Student: What is the target?

Tutor: Replication factor A protein 3 from Ustilaginaceae fungi, possibly just one domain of it.

Student: Here is the target sequence: MEKPTPLINSSMLGQYVGQTVRIVGKVHKVTGNTLLMQTSDLGNVEIAMTPDSDVSSSTFVEVTGKVSDAGSSFQANQIREFTTVDCGHDVDLTLVENVVQISAAFPNLFSDST
And the starting binder: DDDEVDRLVKEAIDVIKKLLDEDDDEEEIDELIKEGRSLKKKIDRELDNVNDNKKLLLRQAKELLDAAIDFKEEEAQ

Predicted starting complex, target first:
Amino acid sequence: MEKPTPLINSSMLGQYVGQTVRIVGKVHKVTGNTLLMQTSDLGNVEIAMTPDSDVSSSTFVEVTGKVSDAGSSFQANQIREFTTVDCGHDVDLTLVENVVQISAAFPNLFSDST
Amino acid sequence: DDDEVDRLVKEAIDVIKKLLDEDDDEEEIDELIKEGRSLKKKIDRELDNVNDNKKLLLRQAKELLDAAIDFKEEEAQ
């Protein structure tokens, strides 16, 4: 990956308006083309899905998308639904939050900036 | 295996924190780098064996671990 798309949580949306980000969370509800997702900080993010997205509630997904001007929703340019093949596996949001916090605390480790 | 992925991610976070915190003991830094490289190999093997919902955390942990190792290797030279 040339430059990593930042993995953020719901509290960081306002800092990334207009930028492409990754968010991991659990799907709470899908209504029309709107996805309500609980993120690693246990907040909620509304995601505007593309019409051909098929996301089920109670699954964990990684959403890649651009943060909207309102900072409370963004249009996803890619949605990856995690499908478990009879594994019963869930994503541990606490581990995701640890990754988010380390990435935010040590940005110099992952950028080419001086 | 859920436990194996969680364990590998937790170990990677621990090694990263120790590497970034350790400035004075070159022997400890060398041991942590070796531990980090071994852990990267374990993560790569596990990536071949897990479904897509586990790959996110493993890839992120590997990228962080790589960055921490590279950073400390340049300091140690």
What is the site like?

Tutor: It combines a largely hydrophobic helical stretch, from L95 to F110, with strands carrying R22 and E62 and a loop carrying D90 and D92. Every structure and effect on binding here is computed, not measured.

Student: What do the binder mutations I29K and L57V do?

Tutor: The starting binder has no reliable placement, so neither old residue has known contacts. The candidate ranks about level with the start, remains unplaced and is set aside.

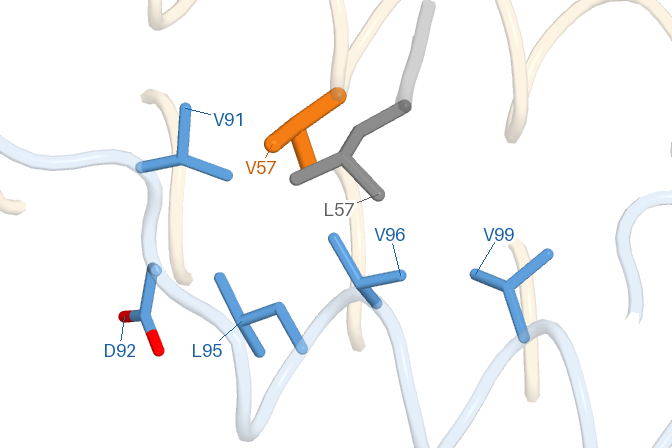
L57V near target L95, V96 and V99, with the old side chain gray, the new orange and target residues blue. Only one of the repeated predictions is pictured each time, with dashes for its possible hydrogen bonds; a bond that most other predictions lack is treated as absent in the text.

Student: And D2L with L56R?

Tutor: Their original partners are likewise unknown. The ranking hardly moves and the placement stays uncertain, so the start stands.

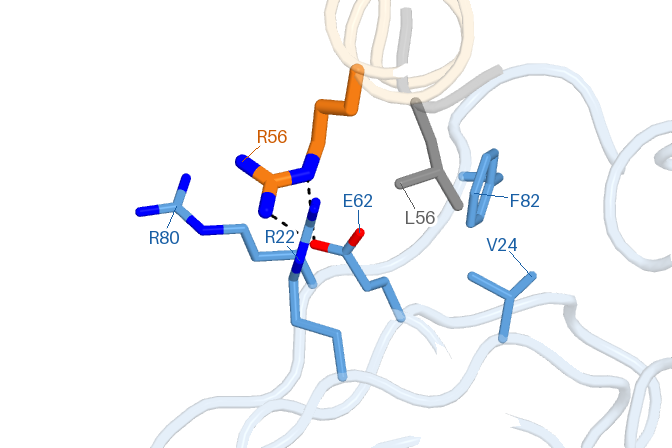
L56R near target R22, V24 and E62.

Student: What about D6L, Q60N, E63N and L64F together?

Tutor: These start without assignable contacts too. The candidate ranks worse and is dropped, with no trustworthy pose to explain why.

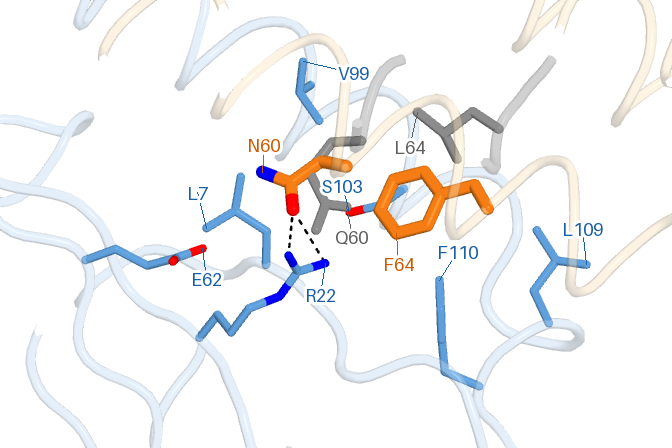
L64F and Q60N near target R22, E62 and F110.

Student: I13E puts a charge in the binder's first helix. What follows?

Tutor: I13 has no established partner. The candidate ties with the start, still unplaced, and is not kept.

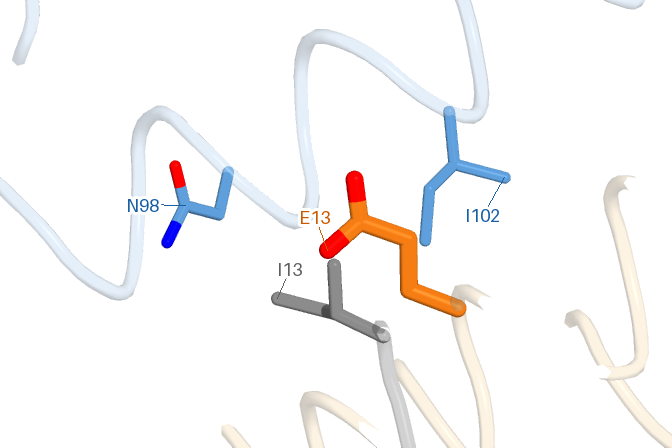
I13E near target N98 and I102.

Student: And K17P, in the same helix?

Tutor: K17 has no established partner either. The modelled interface improves, making this the running best. The binder now has a defined placement, yet P17 makes no consistent target contact. Proline often bends helices, so it may act by reshaping the binder.

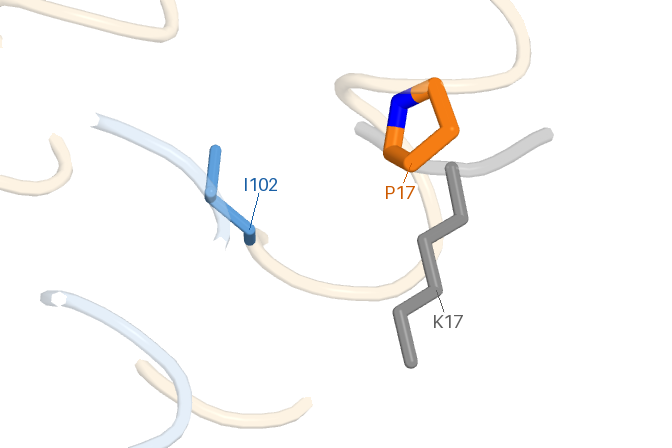
K17P near target I102.

Student: What do D2E and V9A do on that background?

Tutor: D2 has no regular partner, while V9 rests against target L95. The candidate scores below the running best, and the placement becomes uncertain again. Alanine may be too small to cover L95, though D2E could contribute.

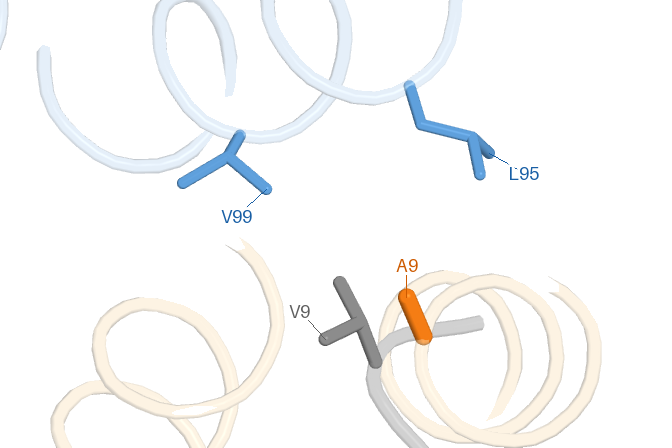
V9A near target L95 and V99.

Student: How about L20T, L57F, L64V and A67N?

Tutor: L20 meets target F106 and L109; L57 meets L95, V96 and V99; L64 meets F110; and A67 grazes L109. The ranking is essentially unchanged, so none is kept. The binder shifts: T20 loses L109, F57 adds F82, V64 adds I102 and L109, and N67 lies against F106 and L109. Gains and losses may cancel.

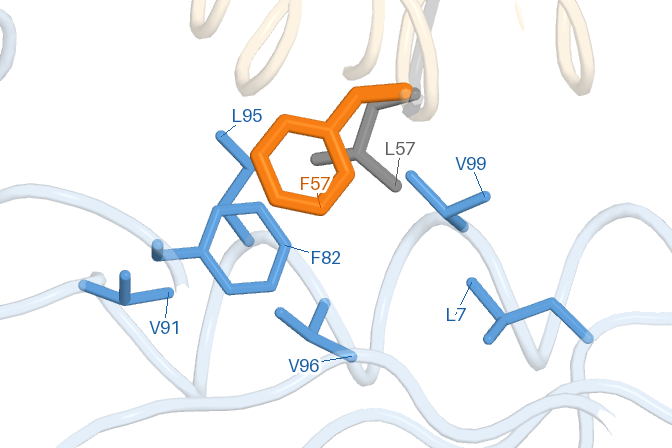
L57F near target F82, L95, V96 and V99.

Student: What does L56I do?

Tutor: L56 lies against target V24 and E62. The mutation is computed to be neutral and is left out. Isoleucine keeps only E62, suggesting that the V24 contact is dispensable.

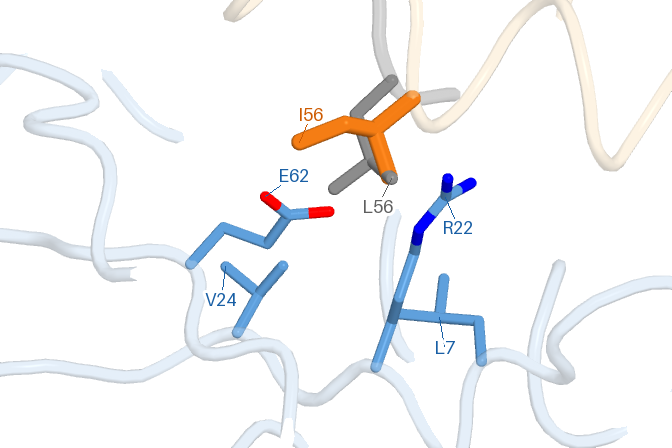
L56I near target V24 and E62.

Student: And E63A?

Tutor: E63 just brushes target P4. The candidate scores on a par with the running best, which stays. Alanine settles against P4, apparently to little effect.

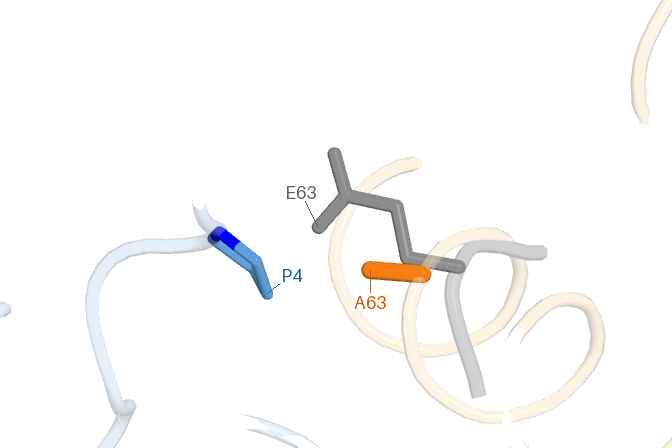
E63A near target P4.

Student: What happens with L56V and Q60H?

Tutor: L56 touches target V24 and E62, and Q60 touches V99. The pair ranks higher and becomes the running best. V56 contacts E62 and C87, while H60 lies against L7 and R22 and hydrogen-bonds to E62. Binder L64 also gains S103. Histidine offers both a flat surface and a polar edge, which plausibly suits this mixed patch, but neither mutation is tested alone.

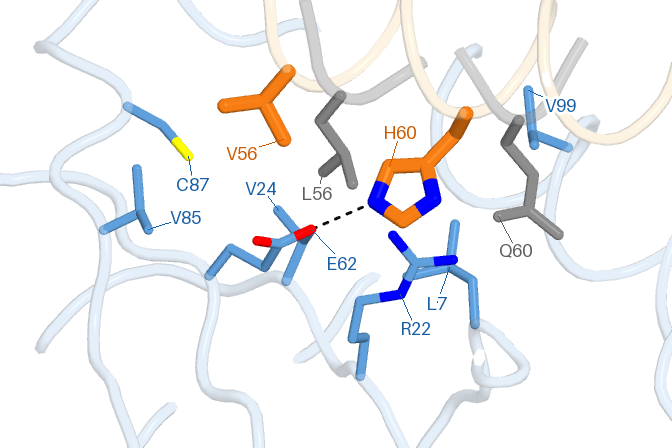
Q60H and L56V near target L7, R22, E62 and C87.

Student: And P17S with K54Y?

Tutor: P17 has no lasting contact, and K54 skims target D90. The modelled interface deteriorates, so both are dropped. S17 grazes I102 and Y54 reaches C87 and G88, but binder L57 loses L95 and V99, and L64 trades I102 for V99. Losing the proline or the positive charge near D90 may unsettle the hydrophobic packing.

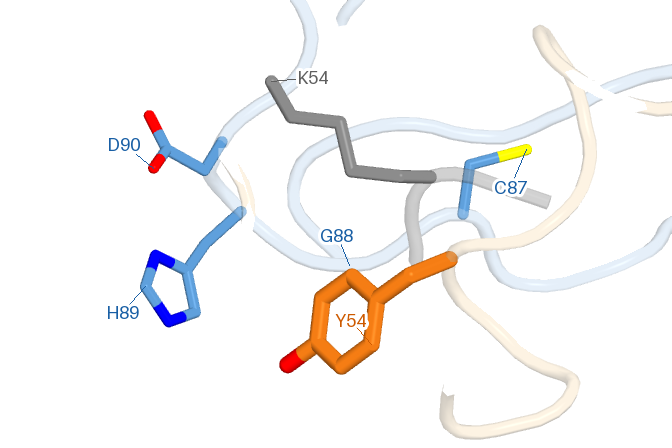
K54Y near target C87, G88 and D90.

Student: What about D52P with L57V?

Tutor: D52, in a binder loop, has no regular partner; L57 covers target L95, V96 and V99. The ranking holds steady, and neither is kept. P52 finds no partner, and V57 loses V99 while binder V56 gains V91, perhaps compensating.

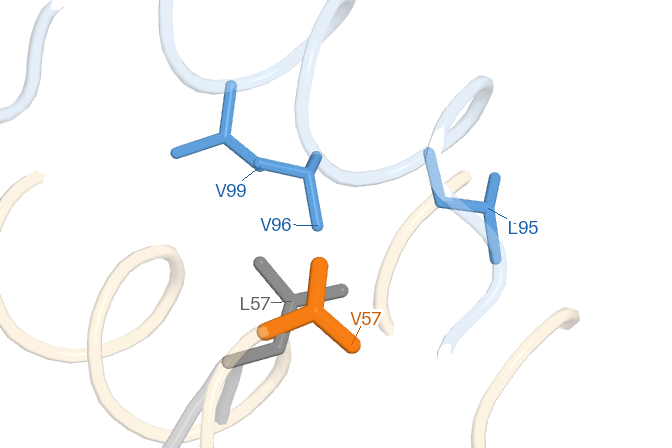
L57V near target L95, V96 and V99.

Student: And L57V with F71E?

Tutor: L57 starts with the same partners, and F71 has none that persist. This candidate also ties, leaving the running best in place. V57 again loses V99, E71 forms a salt bridge with target K3, and binder P17 and V56 gain F106 and V91, respectively. Extra contacts evidently need not raise predicted affinity.

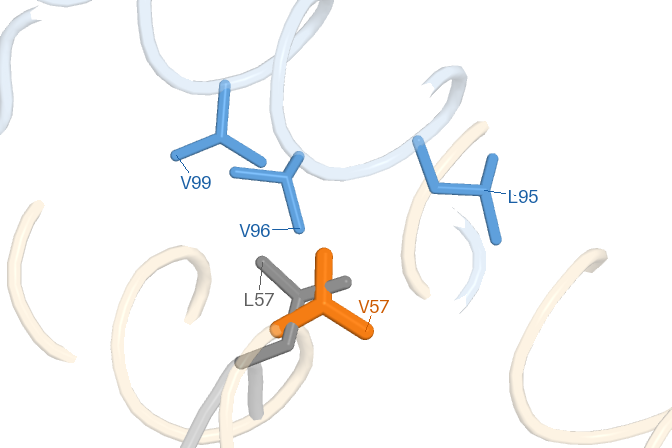
L57V beside target L95, V96 and V99.

Student: What does D70E do alone?

Tutor: D70, in the third helix, makes no sustained contact. The modelled interface is no better or worse, and the mutation is set aside. The longer acid finds no partner either.

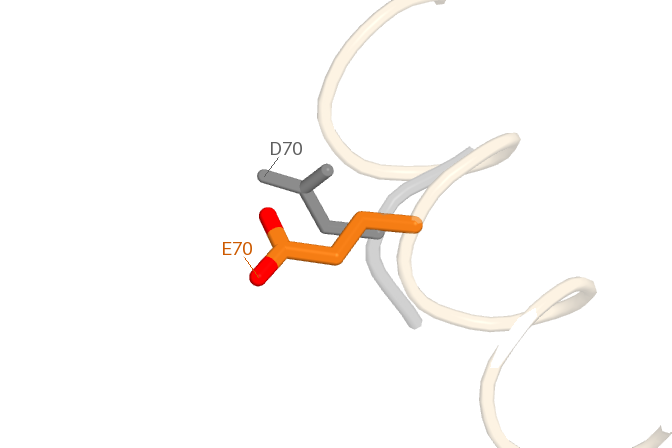
D70E, with no target residue close enough to draw.

Student: How do L20M and D52P fare?

Tutor: L20 sits against target F106 and L109, while D52 lacks a partner. The pair is computed to be favorable and is carried forward. M20 keeps both contacts, P52 still has none, and binder P17 gains F106. Flexible methionine may fit this hydrophobic patch better. The earlier tie involving D52P hints that L20M matters, without isolating it.

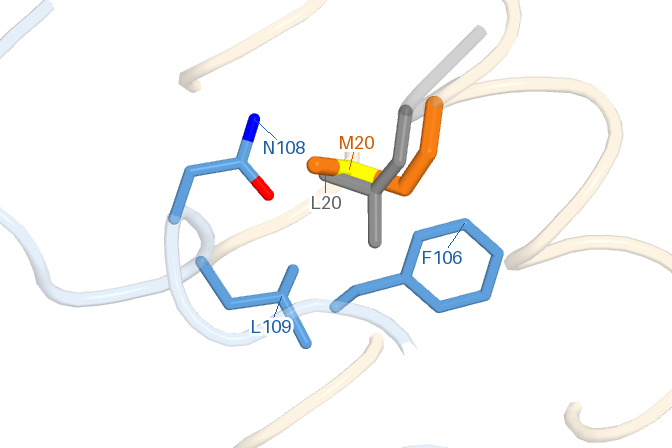
L20M near target F106, N108 and L109.

Student: And K10F with A68L?

Tutor: K10 lies along target L95, and A68 lightly touches L109. The candidate ranks far lower and is discarded. F10 has no stable contact, and although L68 reaches F106, binder P17 loses I102 and F106. Binder D6 also leaves D92. The added bulk may displace the first helix, though either mutation could be responsible.

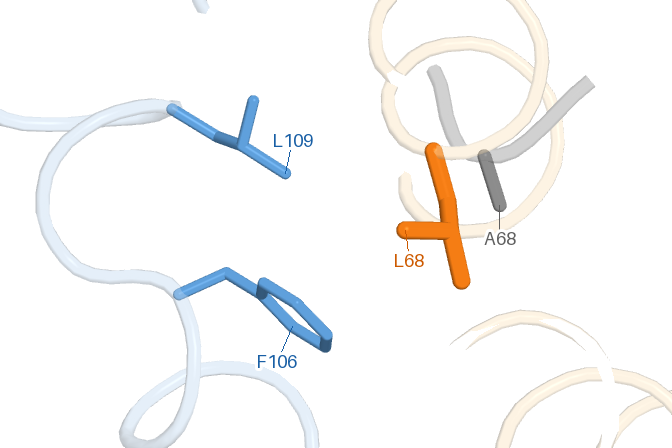
A68L near target F106 and L109.

Student: What about D1S, I43L, L64I and D70E?

Tutor: Only L64 has regular partners: target I102, S103 and F110. The candidate scores above the running best and replaces it. S1 and L43 have no partners, I64 keeps just F110, and E70 touches M1. Binder H60 gains a hydrogen bond to R22, and R59 forms a salt bridge with E62, despite nearing the like-charged R22. These polar links may explain the gain, but no single mutation earns the credit.

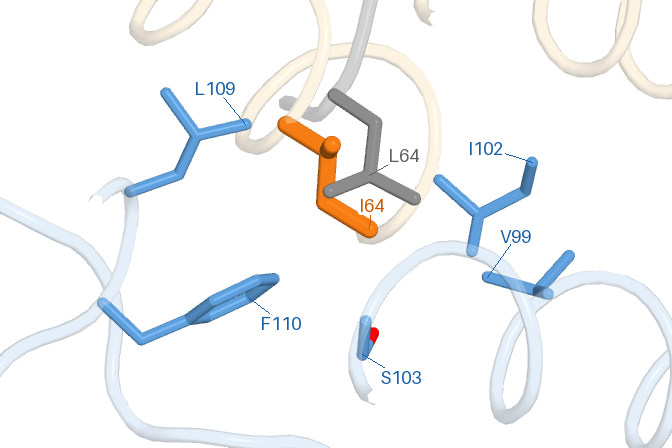
L64I near target I102, S103 and F110.

Student: And then E70M?

Tutor: E70 rests on target M1. The result is a tie, so glutamate stays. Methionine makes the same contact, suggesting that charge matters little here.

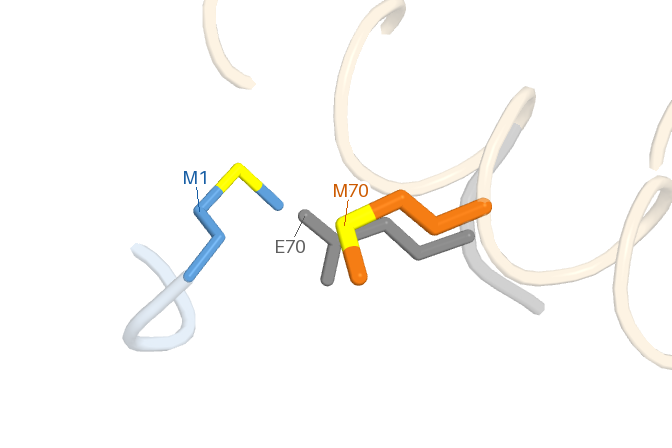
E70M near target M1.

Student: What do D6T and K10N do?

Tutor: Both old residues lie against target L95, and D6 is close to the similarly negative D92. The candidate ranks better and becomes the running best. T6 keeps L95 without that charge conflict, while N10 only grazes L95. Binder L57 loses V99, and H60 its hydrogen bond to R22. Relieved repulsion is a plausible reason, though the mutations are not separated.

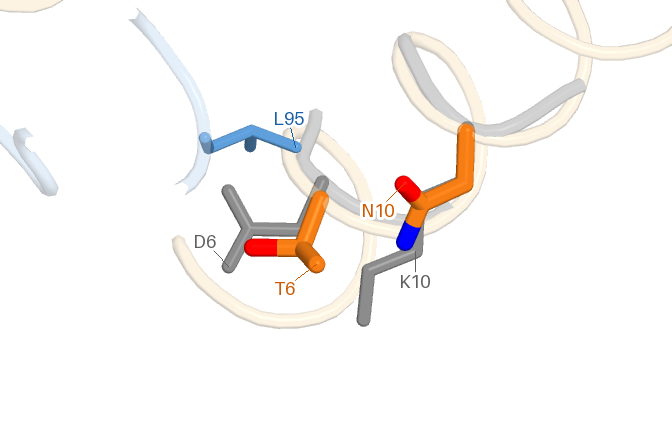
D6T and K10N near target L95.

Student: Which design is best overall?

Tutor: That last candidate, which ranks far above the start and has a confidently predicted interface. It carries D1S, D6T, K10N, K17P, L20M, I43L, D52P, L56V, Q60H, L64I and D70E.

Its sequence is: SDDEVTRLVNEAIDVIPKLMDEDDDEEEIDELIKEGRSLKKKLDRELDNVNPNKKVLLRHAKEILDAAIEFKEEEAQ

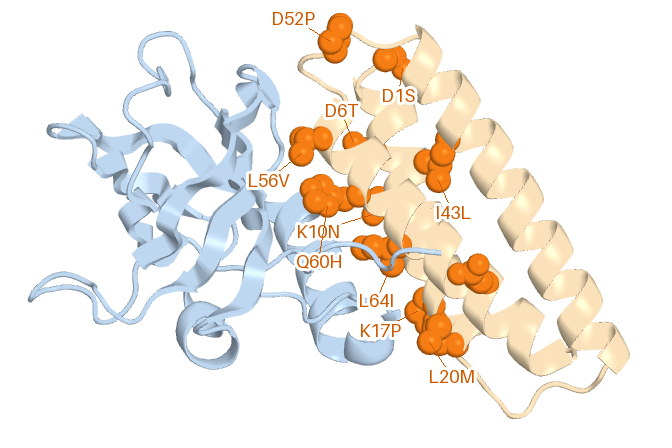
The final complex, with the target pale blue, the binder pale orange and mutated side chains as orange spheres.

Student: So what does this target want from a binder?

Tutor: The predictions favor mostly nonpolar side chains along its helical stretch. Binder T6, V9 and L57 cover L95; I13, I16 and P17 cover I102; I16, P17 and M20 meet F106; M20 and A67 meet L109; and I64 meets F110. Proline at 17 is the only mutation to improve the ranking by itself.

Beside that stretch, they favor matched polar partners: binder H60 and R59 for target E62, E63 for R22, and K54 for D90. Positions 56, 57 and 70 tolerate some variation.

They lean against an acid at 6, alanine at 9, extra bulk at 10 and 68, and replacing P17 and K54, although each of those warnings comes from mutations made in pairs.